The target is alpha-ribazole phosphatase from Porphyromonas.

Target sequence: MNILAIRHTSVNVPSGVCYGHLDVGISDKFDEEAEAVRRLLPDDVGIYKAISSPSSRCTALASRLGLLFSTDSRLMELNFGAWEGKTWNSIYETKEGKEWFRDYENTICPSGESFSQLRDRVEEVINHYLKEGVKQLLIVAHGGTLRSLFLICSICETAQEAFAKDVPYGGVFYLTYPA

Starting minibinder sequence: QKKEEEEKQKEIRKKLIKEGQELSKKSGENSPLAFILIIAVSYYEEVDEELIKFYKKILKDTEEEIKKKK

This is the structural model for those sequences.
Amino acid sequence: MNILAIRHTSVNVPSGVCYGHLDVGISDKFDEEAEAVRRLLPDDVGIYKAISSPSSRCTALASRLGLLFSTDSRLMELNFGAWEGKTWNSIYETKEGKEWFRDYENTICPSGESFSQLRDRVEEVINHYLKEGVKQLLIVAHGGTLRSLFLICSICETAQEAFAKDVPYGGVFYLTYPA
Amino acid sequence: QKKEEEEKQKEIRKKLIKEGQELSKKSGENSPLAFILIIAVSYYEEVDEELIKFYKKILKDTEEEIKKKK
């Protein structure tokens, strides 16, 4: 199965603010950034089965691209729980924050989830569409979701490698599953 | 100007990620320090004074932790 993975465009919150499930708005760069994404899409993008995170920053991009898509909440960014809307600096100053920064893959965010839990729910989505016989899948989602796809599709072997990859706003990635 | 600023941020972010990887090599393979630094850089969307301060604070705290283990 071929996967075209797209990270949403820039958001209307200050740098360093933690957001995952928090439904933050798009920035005033949306039209420019969405047009840049459109130019990176293949001419035959219409052959793709399109799915999106239900977060407004993702559905706004999917709609602007003219995609016929459904939503799946399992594509949402990491649930940071009690940390949503706080600064990463303030999170890091807590005992729980320091613990997460040392082992974010397995540490559950307070009232949230771990990266391993995010990876598991994304893998369930991918396996569902593979089992349905989908040949071309298009995903509009988030930085953490895309990094989980790099692990699922064997682009990266470790979480450290996946998070070291540059995943810019409006980034477009061509993946294959199974590898 | 927007494109030029975006390219600058991309280059600085790459540099910060590379510095985290090099620190991992100096601390030993699979060092949690380099991992912590890469994660911190990955969750900041813009490279600004706040990101640089945060990165430096993580470095300082991690060096102090290593000393306490000795």

All structures and outcomes here are computed predictions, with no binding measurements behind them.

## Design 1

The predicted effect of changing binder phenylalanine 35 to serine and serine 42 to glycine is neutral. In helix 2, position 35 trades packing against target Tyr104, Ala159 and Gln160 for a hydrogen bond to Gln160, while position 42 loses its hydrogen bond to the target's Phe163 backbone. A new hydrogen bond from binder Asp48 to target Ser15 may help compensate. The start remains the running best.

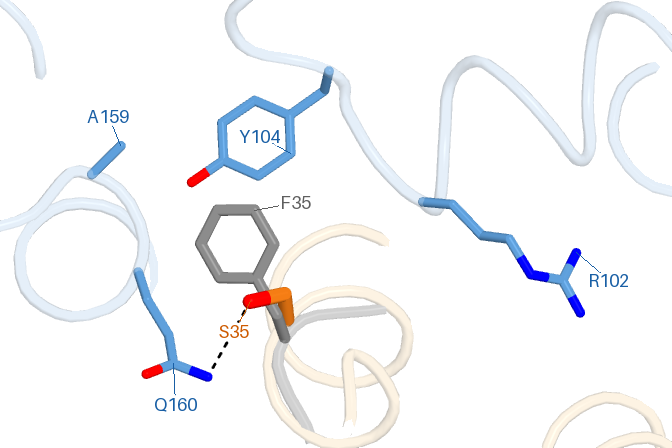
Phenylalanine 35 (gray) to serine (orange), with target Tyr104, Ala159 and Gln160 in blue. Only one of the repeated predictions is pictured each time, with dashes for its possible hydrogen bonds; a bond that most other predictions lack is treated as absent in the text.

## Design 2

Changing glutamate 45 to aspartate and glutamate 50 to glutamine has a neutral effect on modelled binding. The shorter acid at loop position 45 keeps the salt bridge to target Arg7 and contacts with Tyr169, adding a hydrogen bond to Tyr19. Position 50, in helix 3, loses only a faint contact with target Asn89. Neither replacement is kept.

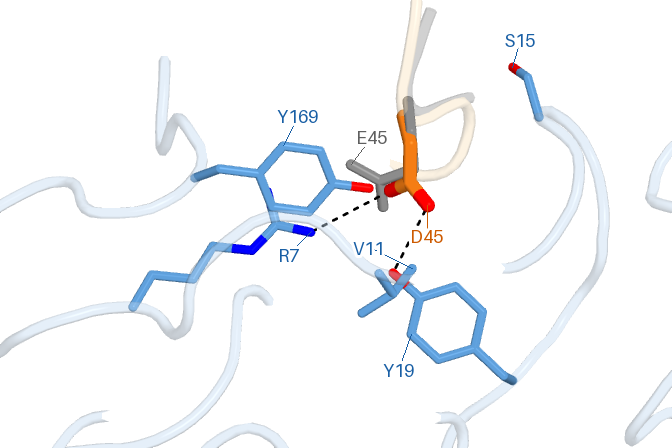
Glutamate 45 to aspartate, with target Arg7, Tyr19 and Tyr169.

## Design 3

Carrying serine 42 to leucine and glutamate 45 to methionine, the binder forms a far weaker predicted interaction than the running best. Neither hydrophobic side chain can reproduce the old polar bonds to target Phe163, Arg7 and Tyr169. The binder cannot be placed reliably, however, so the cause is uncertain. Both are dropped.

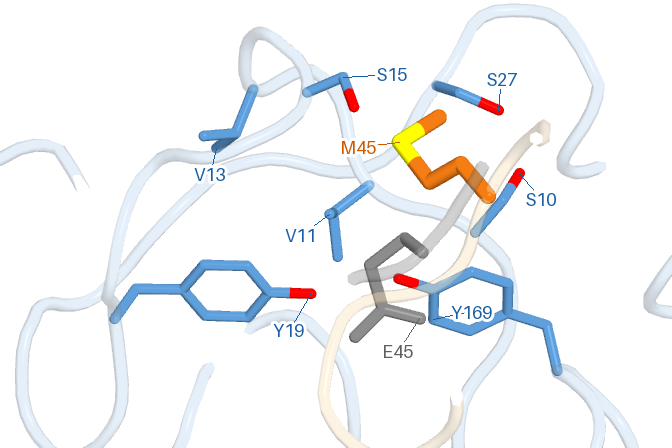
Glutamate 45 to methionine, with target Ser15, Tyr19 and Tyr169.

## Design 4

Once serine 31 to glutamate and glutamate 45 to aspartate are introduced, the binder is predicted to bind more tightly. Position 31, in helix 2, previously without a stable contact, now grazes target Gln160. Asp45 holds target Arg7 and Tyr169 and adds packing and a hydrogen bond with Tyr19. Since Asp45 also appears in the neutral design 2, it cannot take sole credit. This becomes the running best.

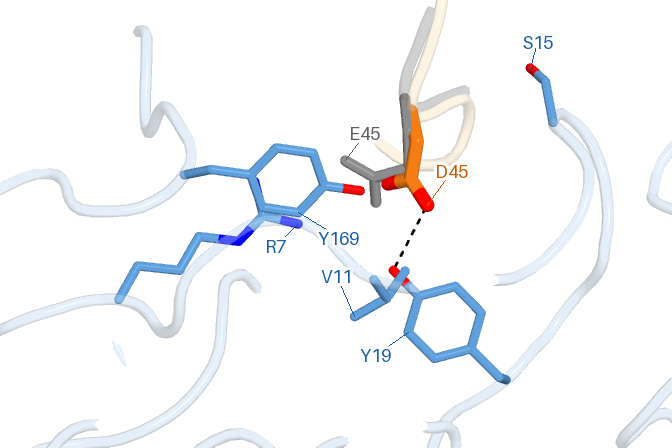
Glutamate 45 to aspartate, with target Arg7, Ser15, Tyr19 and Tyr169.

## Design 5

With tyrosine 44 to phenylalanine and phenylalanine 54 to leucine, the binder is expected to bind much like the running best. Loop residue 44 still rests against target Gly16 and Trp88 without its hydroxyl. In helix 3, Leu54 keeps target Tyr92 but stops packing against Trp88, Asn89 and Phe101. New hydrogen bonds to Asn89 from binder positions 50 and 54 may offset this. The pair is not kept.

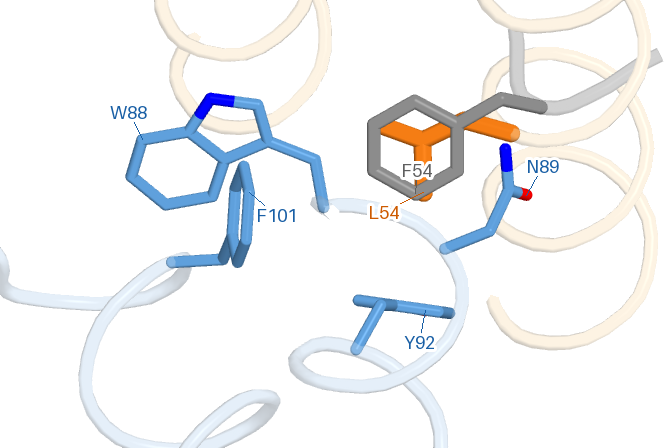
Phenylalanine 54 to leucine, with target Trp88, Asn89, Tyr92 and Phe101.

## Design 6

The effect of changing glutamate 46 to glutamine on predicted binding is detrimental. This loop residue loses its backbone hydrogen bond and most of its contact with target Ser15, and neighbouring binder Asp45 loses its salt bridge to target Arg7. Glutamine is similar in size, so the charge may help position the loop. Glu46 stays.

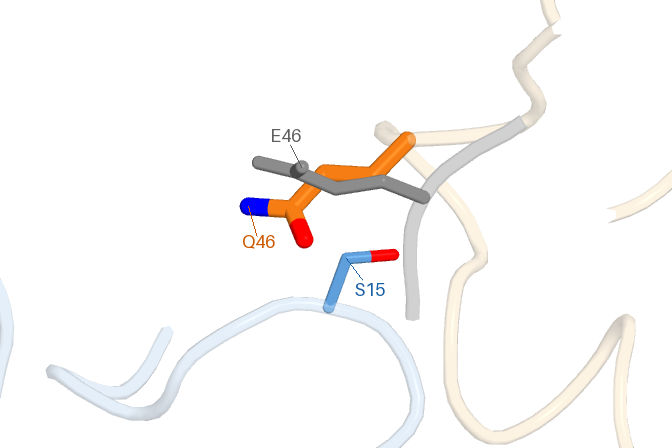
Glutamate 46 to glutamine, with target Ser15.

## Design 7

The computed effect of changing isoleucine 36 to arginine on binding is positive. The helix 2 isoleucine lies against target Phe101 and Arg102. Arginine keeps the Phe101 contact but brings a like charge near Arg102. Elsewhere, binder Asp45 gains a backbone hydrogen bond to target Ser15, while hydrogen bonds to target Phe163 and Trp88 disappear. These contacts do not readily explain the gain. Arg36 joins the running best.

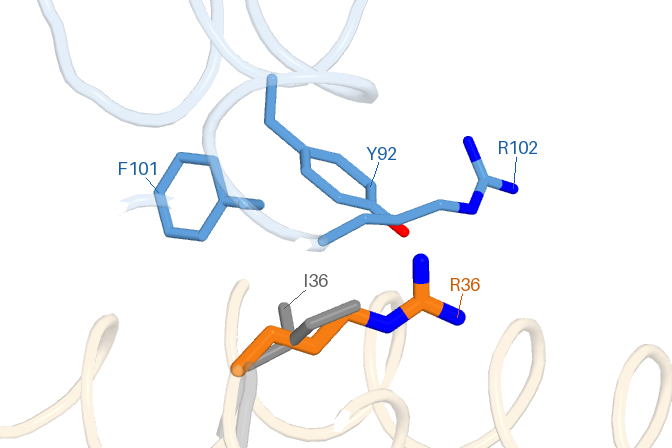
Isoleucine 36 to arginine, with target Tyr92, Phe101 and Arg102.

## Design 8

Carrying tyrosine 43 to phenylalanine and glutamate 65 to glutamine, the binder forms a weaker modelled interaction than the running best. In helix 2, Phe43 retains the packing against target Phe80, Trp88, Trp100 and Phe163. In helix 3, uncharged Gln65 loses the salt bridge to target Arg102. That is a plausible cause, though binder residues 45 and 46 also lose contacts with target Ser15. Both replacements are dropped.

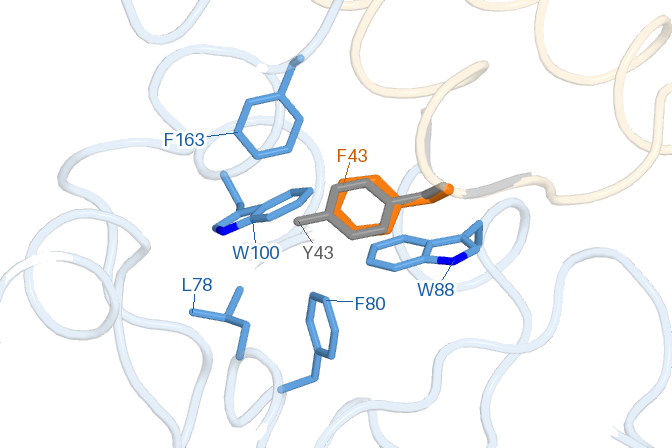
Tyrosine 43 to phenylalanine, with target Phe80, Trp88, Trp100 and Phe163.

## Design 9

Once lysine 2 to glutamate is introduced, predicted binding is neither tighter nor weaker. The helix 1 lysine only brushes target Glu32, and the glutamate makes no lasting contact, so there seems little to lose. Lys2 stays.

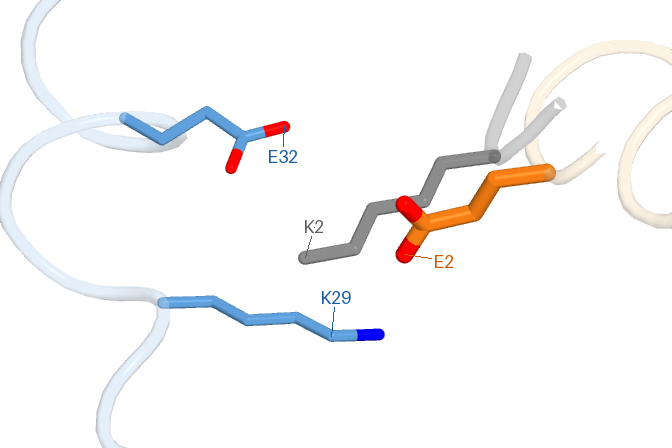
Lysine 2 to glutamate, with target Lys29 and Glu32.

## Design 10

With leucine 33 to isoleucine, the binder is predicted to bind about as well as the running best. The leucine, in helix 2, leans on target Arg102 and the isoleucine does not, which suggests that this contact matters little. Leu33 stays.

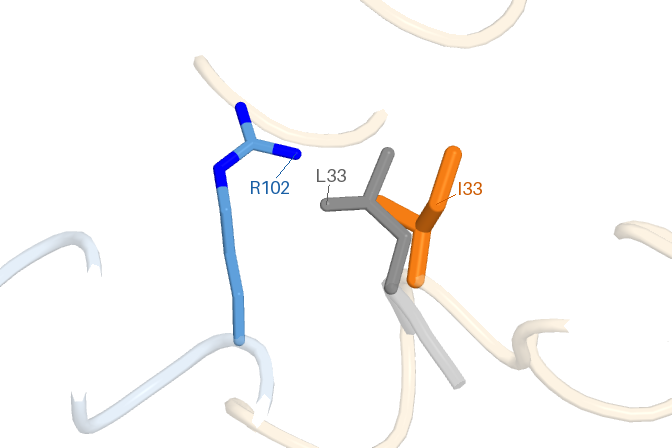
Leucine 33 to isoleucine, with target Arg102.

## Design 11

The predicted effect of changing aspartate 45 to leucine and lysine 57 to methionine is strongly detrimental. Leu45 touches target Ser15 and Tyr169 but loses the Arg7 salt bridge and the hydrogen bonds to Ser15, Tyr19 and Tyr169. In helix 3, Met57 keeps target Tyr92 but loses the Glu93 salt bridge and Asn89 hydrogen bond. Hydrophobic packing probably cannot replace polar pairing at one or both sites. Neither is kept.

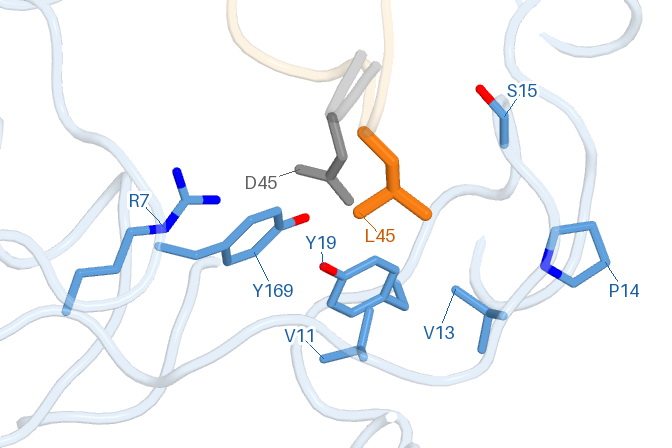
Aspartate 45 to leucine, with target Arg7, Ser15, Tyr19 and Tyr169.

## Design 12

Changing arginine 36 to tryptophan and glutamate 65 to tryptophan has a large negative effect on computed binding. Trp36 removes the like-charge pairing and lies against target Phe101 and Arg102, but Trp65 forfeits the Arg102 salt bridge. Binder Asp45 also loses its bridge to target Arg7. These losses may outweigh the added packing. Both are dropped.

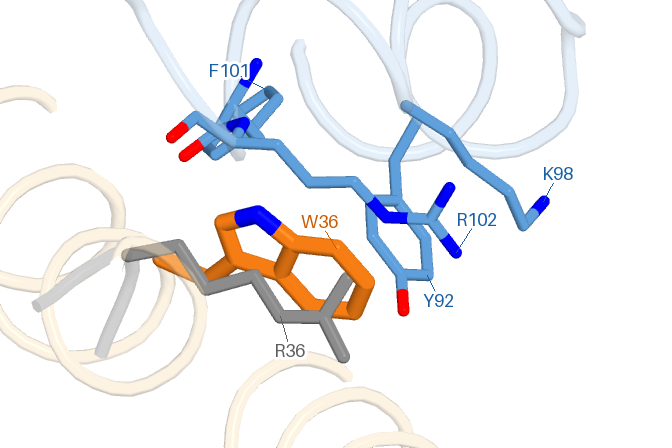
Arginine 36 to tryptophan, with target Tyr92, Lys98, Phe101 and Arg102.

## Design 13

Carrying alanine 40 to asparagine and phenylalanine 54 to isoleucine, the binder forms a much weaker predicted interaction than the running best. Position 40, in helix 2, skims target Phe101 either way. Ile54 keeps target Trp88, Asn89 and Tyr92 but loses Phe101. Design 5 tolerates that loss, so it hardly explains this drop. A larger polar residue at 40 or a beta-branched one at 54 might disturb the helices. Neither is kept.

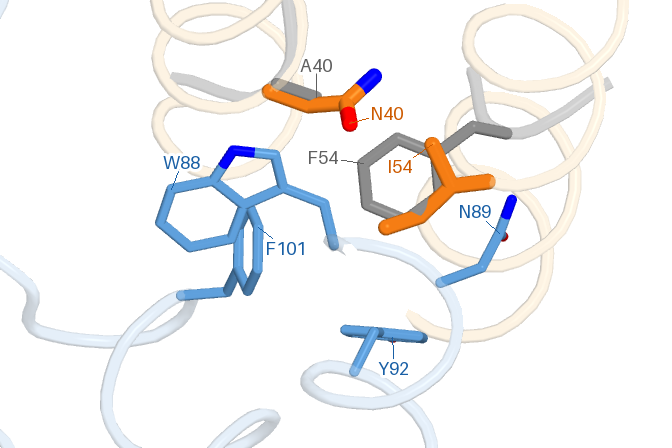
Phenylalanine 54 to isoleucine and alanine 40 to asparagine, with target Trp88, Asn89, Tyr92 and Phe101.

## Design 14

Once tyrosine 43 to isoleucine and phenylalanine 54 to leucine are introduced, modelled binding becomes tighter. Ile43 keeps target Trp88 and exchanges Phe80, Trp100 and Phe163 for Phe101. Leu54 gives up target Trp88, retains Tyr92 and Phe101 and, like binder Glu50, gains a backbone hydrogen bond to target Asn89. The smaller side chains may let helix 3 settle against Asn89, though neither is tested alone. This becomes the running best.

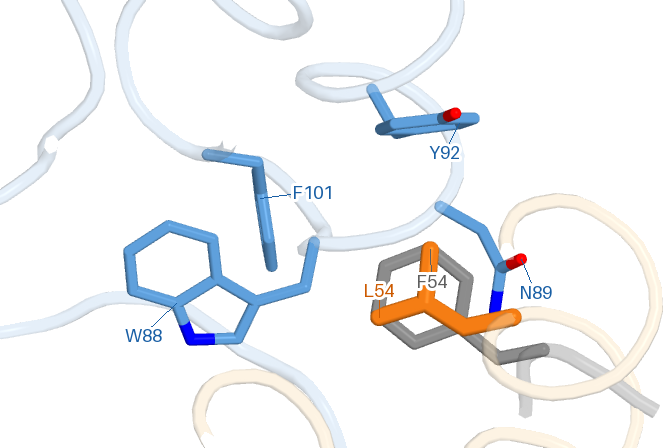
Phenylalanine 54 to leucine, with target Trp88, Asn89, Tyr92 and Phe101.

## Design 15

With glutamine 1 to serine and lysine 2 to glutamate, expected binding roughly matches the running best. Position 1 has no stable target contact in either form. Position 2 swaps a salt bridge with target Glu32 for a glancing contact with Lys29, again suggesting that this end contributes little. Neither is kept.

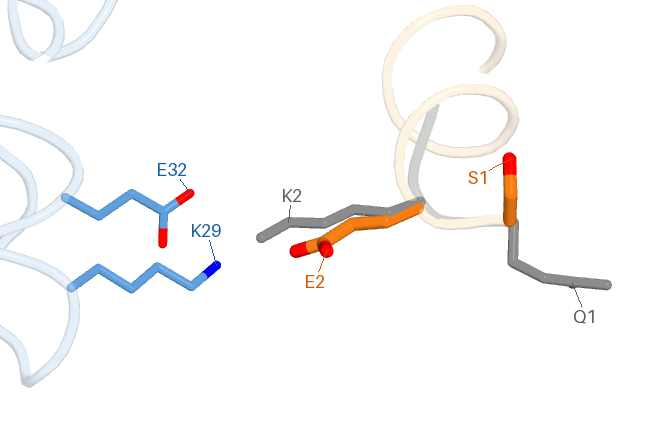
Lysine 2 to glutamate and glutamine 1 to serine, with target Lys29 and Glu32.

## What the predictions favor

Design 14 is the overall best, with far better predicted binding than the start and a confidently modelled interface. It carries Glu31, Arg36, Ile43, Asp45 and Leu54.

Final sequence: QKKEEEEKQKEIRKKLIKEGQELSKKSGENEPLAFRLIIAVSIYDEVDEELIKLYKKILKDTEEEIKKKK

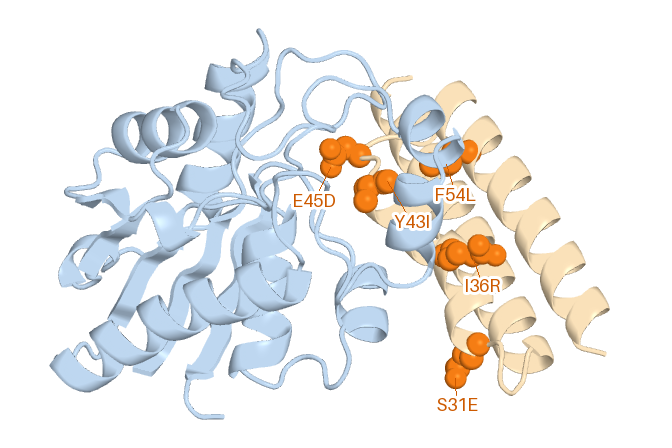
The final complex, with the target pale blue, the binder pale orange and side chains that differ from the start as orange spheres.

The predictions favor hydrophobic side chains at binder positions 39, 43, 54 and 58, facing the target's aromatic Trp88, Tyr92, Trp100, Phe101, Tyr104 and Phe163. Bigger is not always better, as Ile43 with Leu54 outperforms the aromatic pair. At position 36, arginine is favored over isoleucine despite the nearby positive charge.

Around this core, they favor an acid at binder position 45 for target Arg7 and Tyr169, glutamate over glutamine at 46, and probably lysine at 57 and glutamate at 65 for target Glu93 and Arg102, respectively. Every design that removes one of these charges fares worse, though only position 46 is tested alone. Binder positions 1, 2, 33, 35 and 44 tolerate the replacements tried. The choices to avoid, on these predictions, are hydrophobic residues at 45, uncharged ones at 65, and Asn40 combined with Ile54.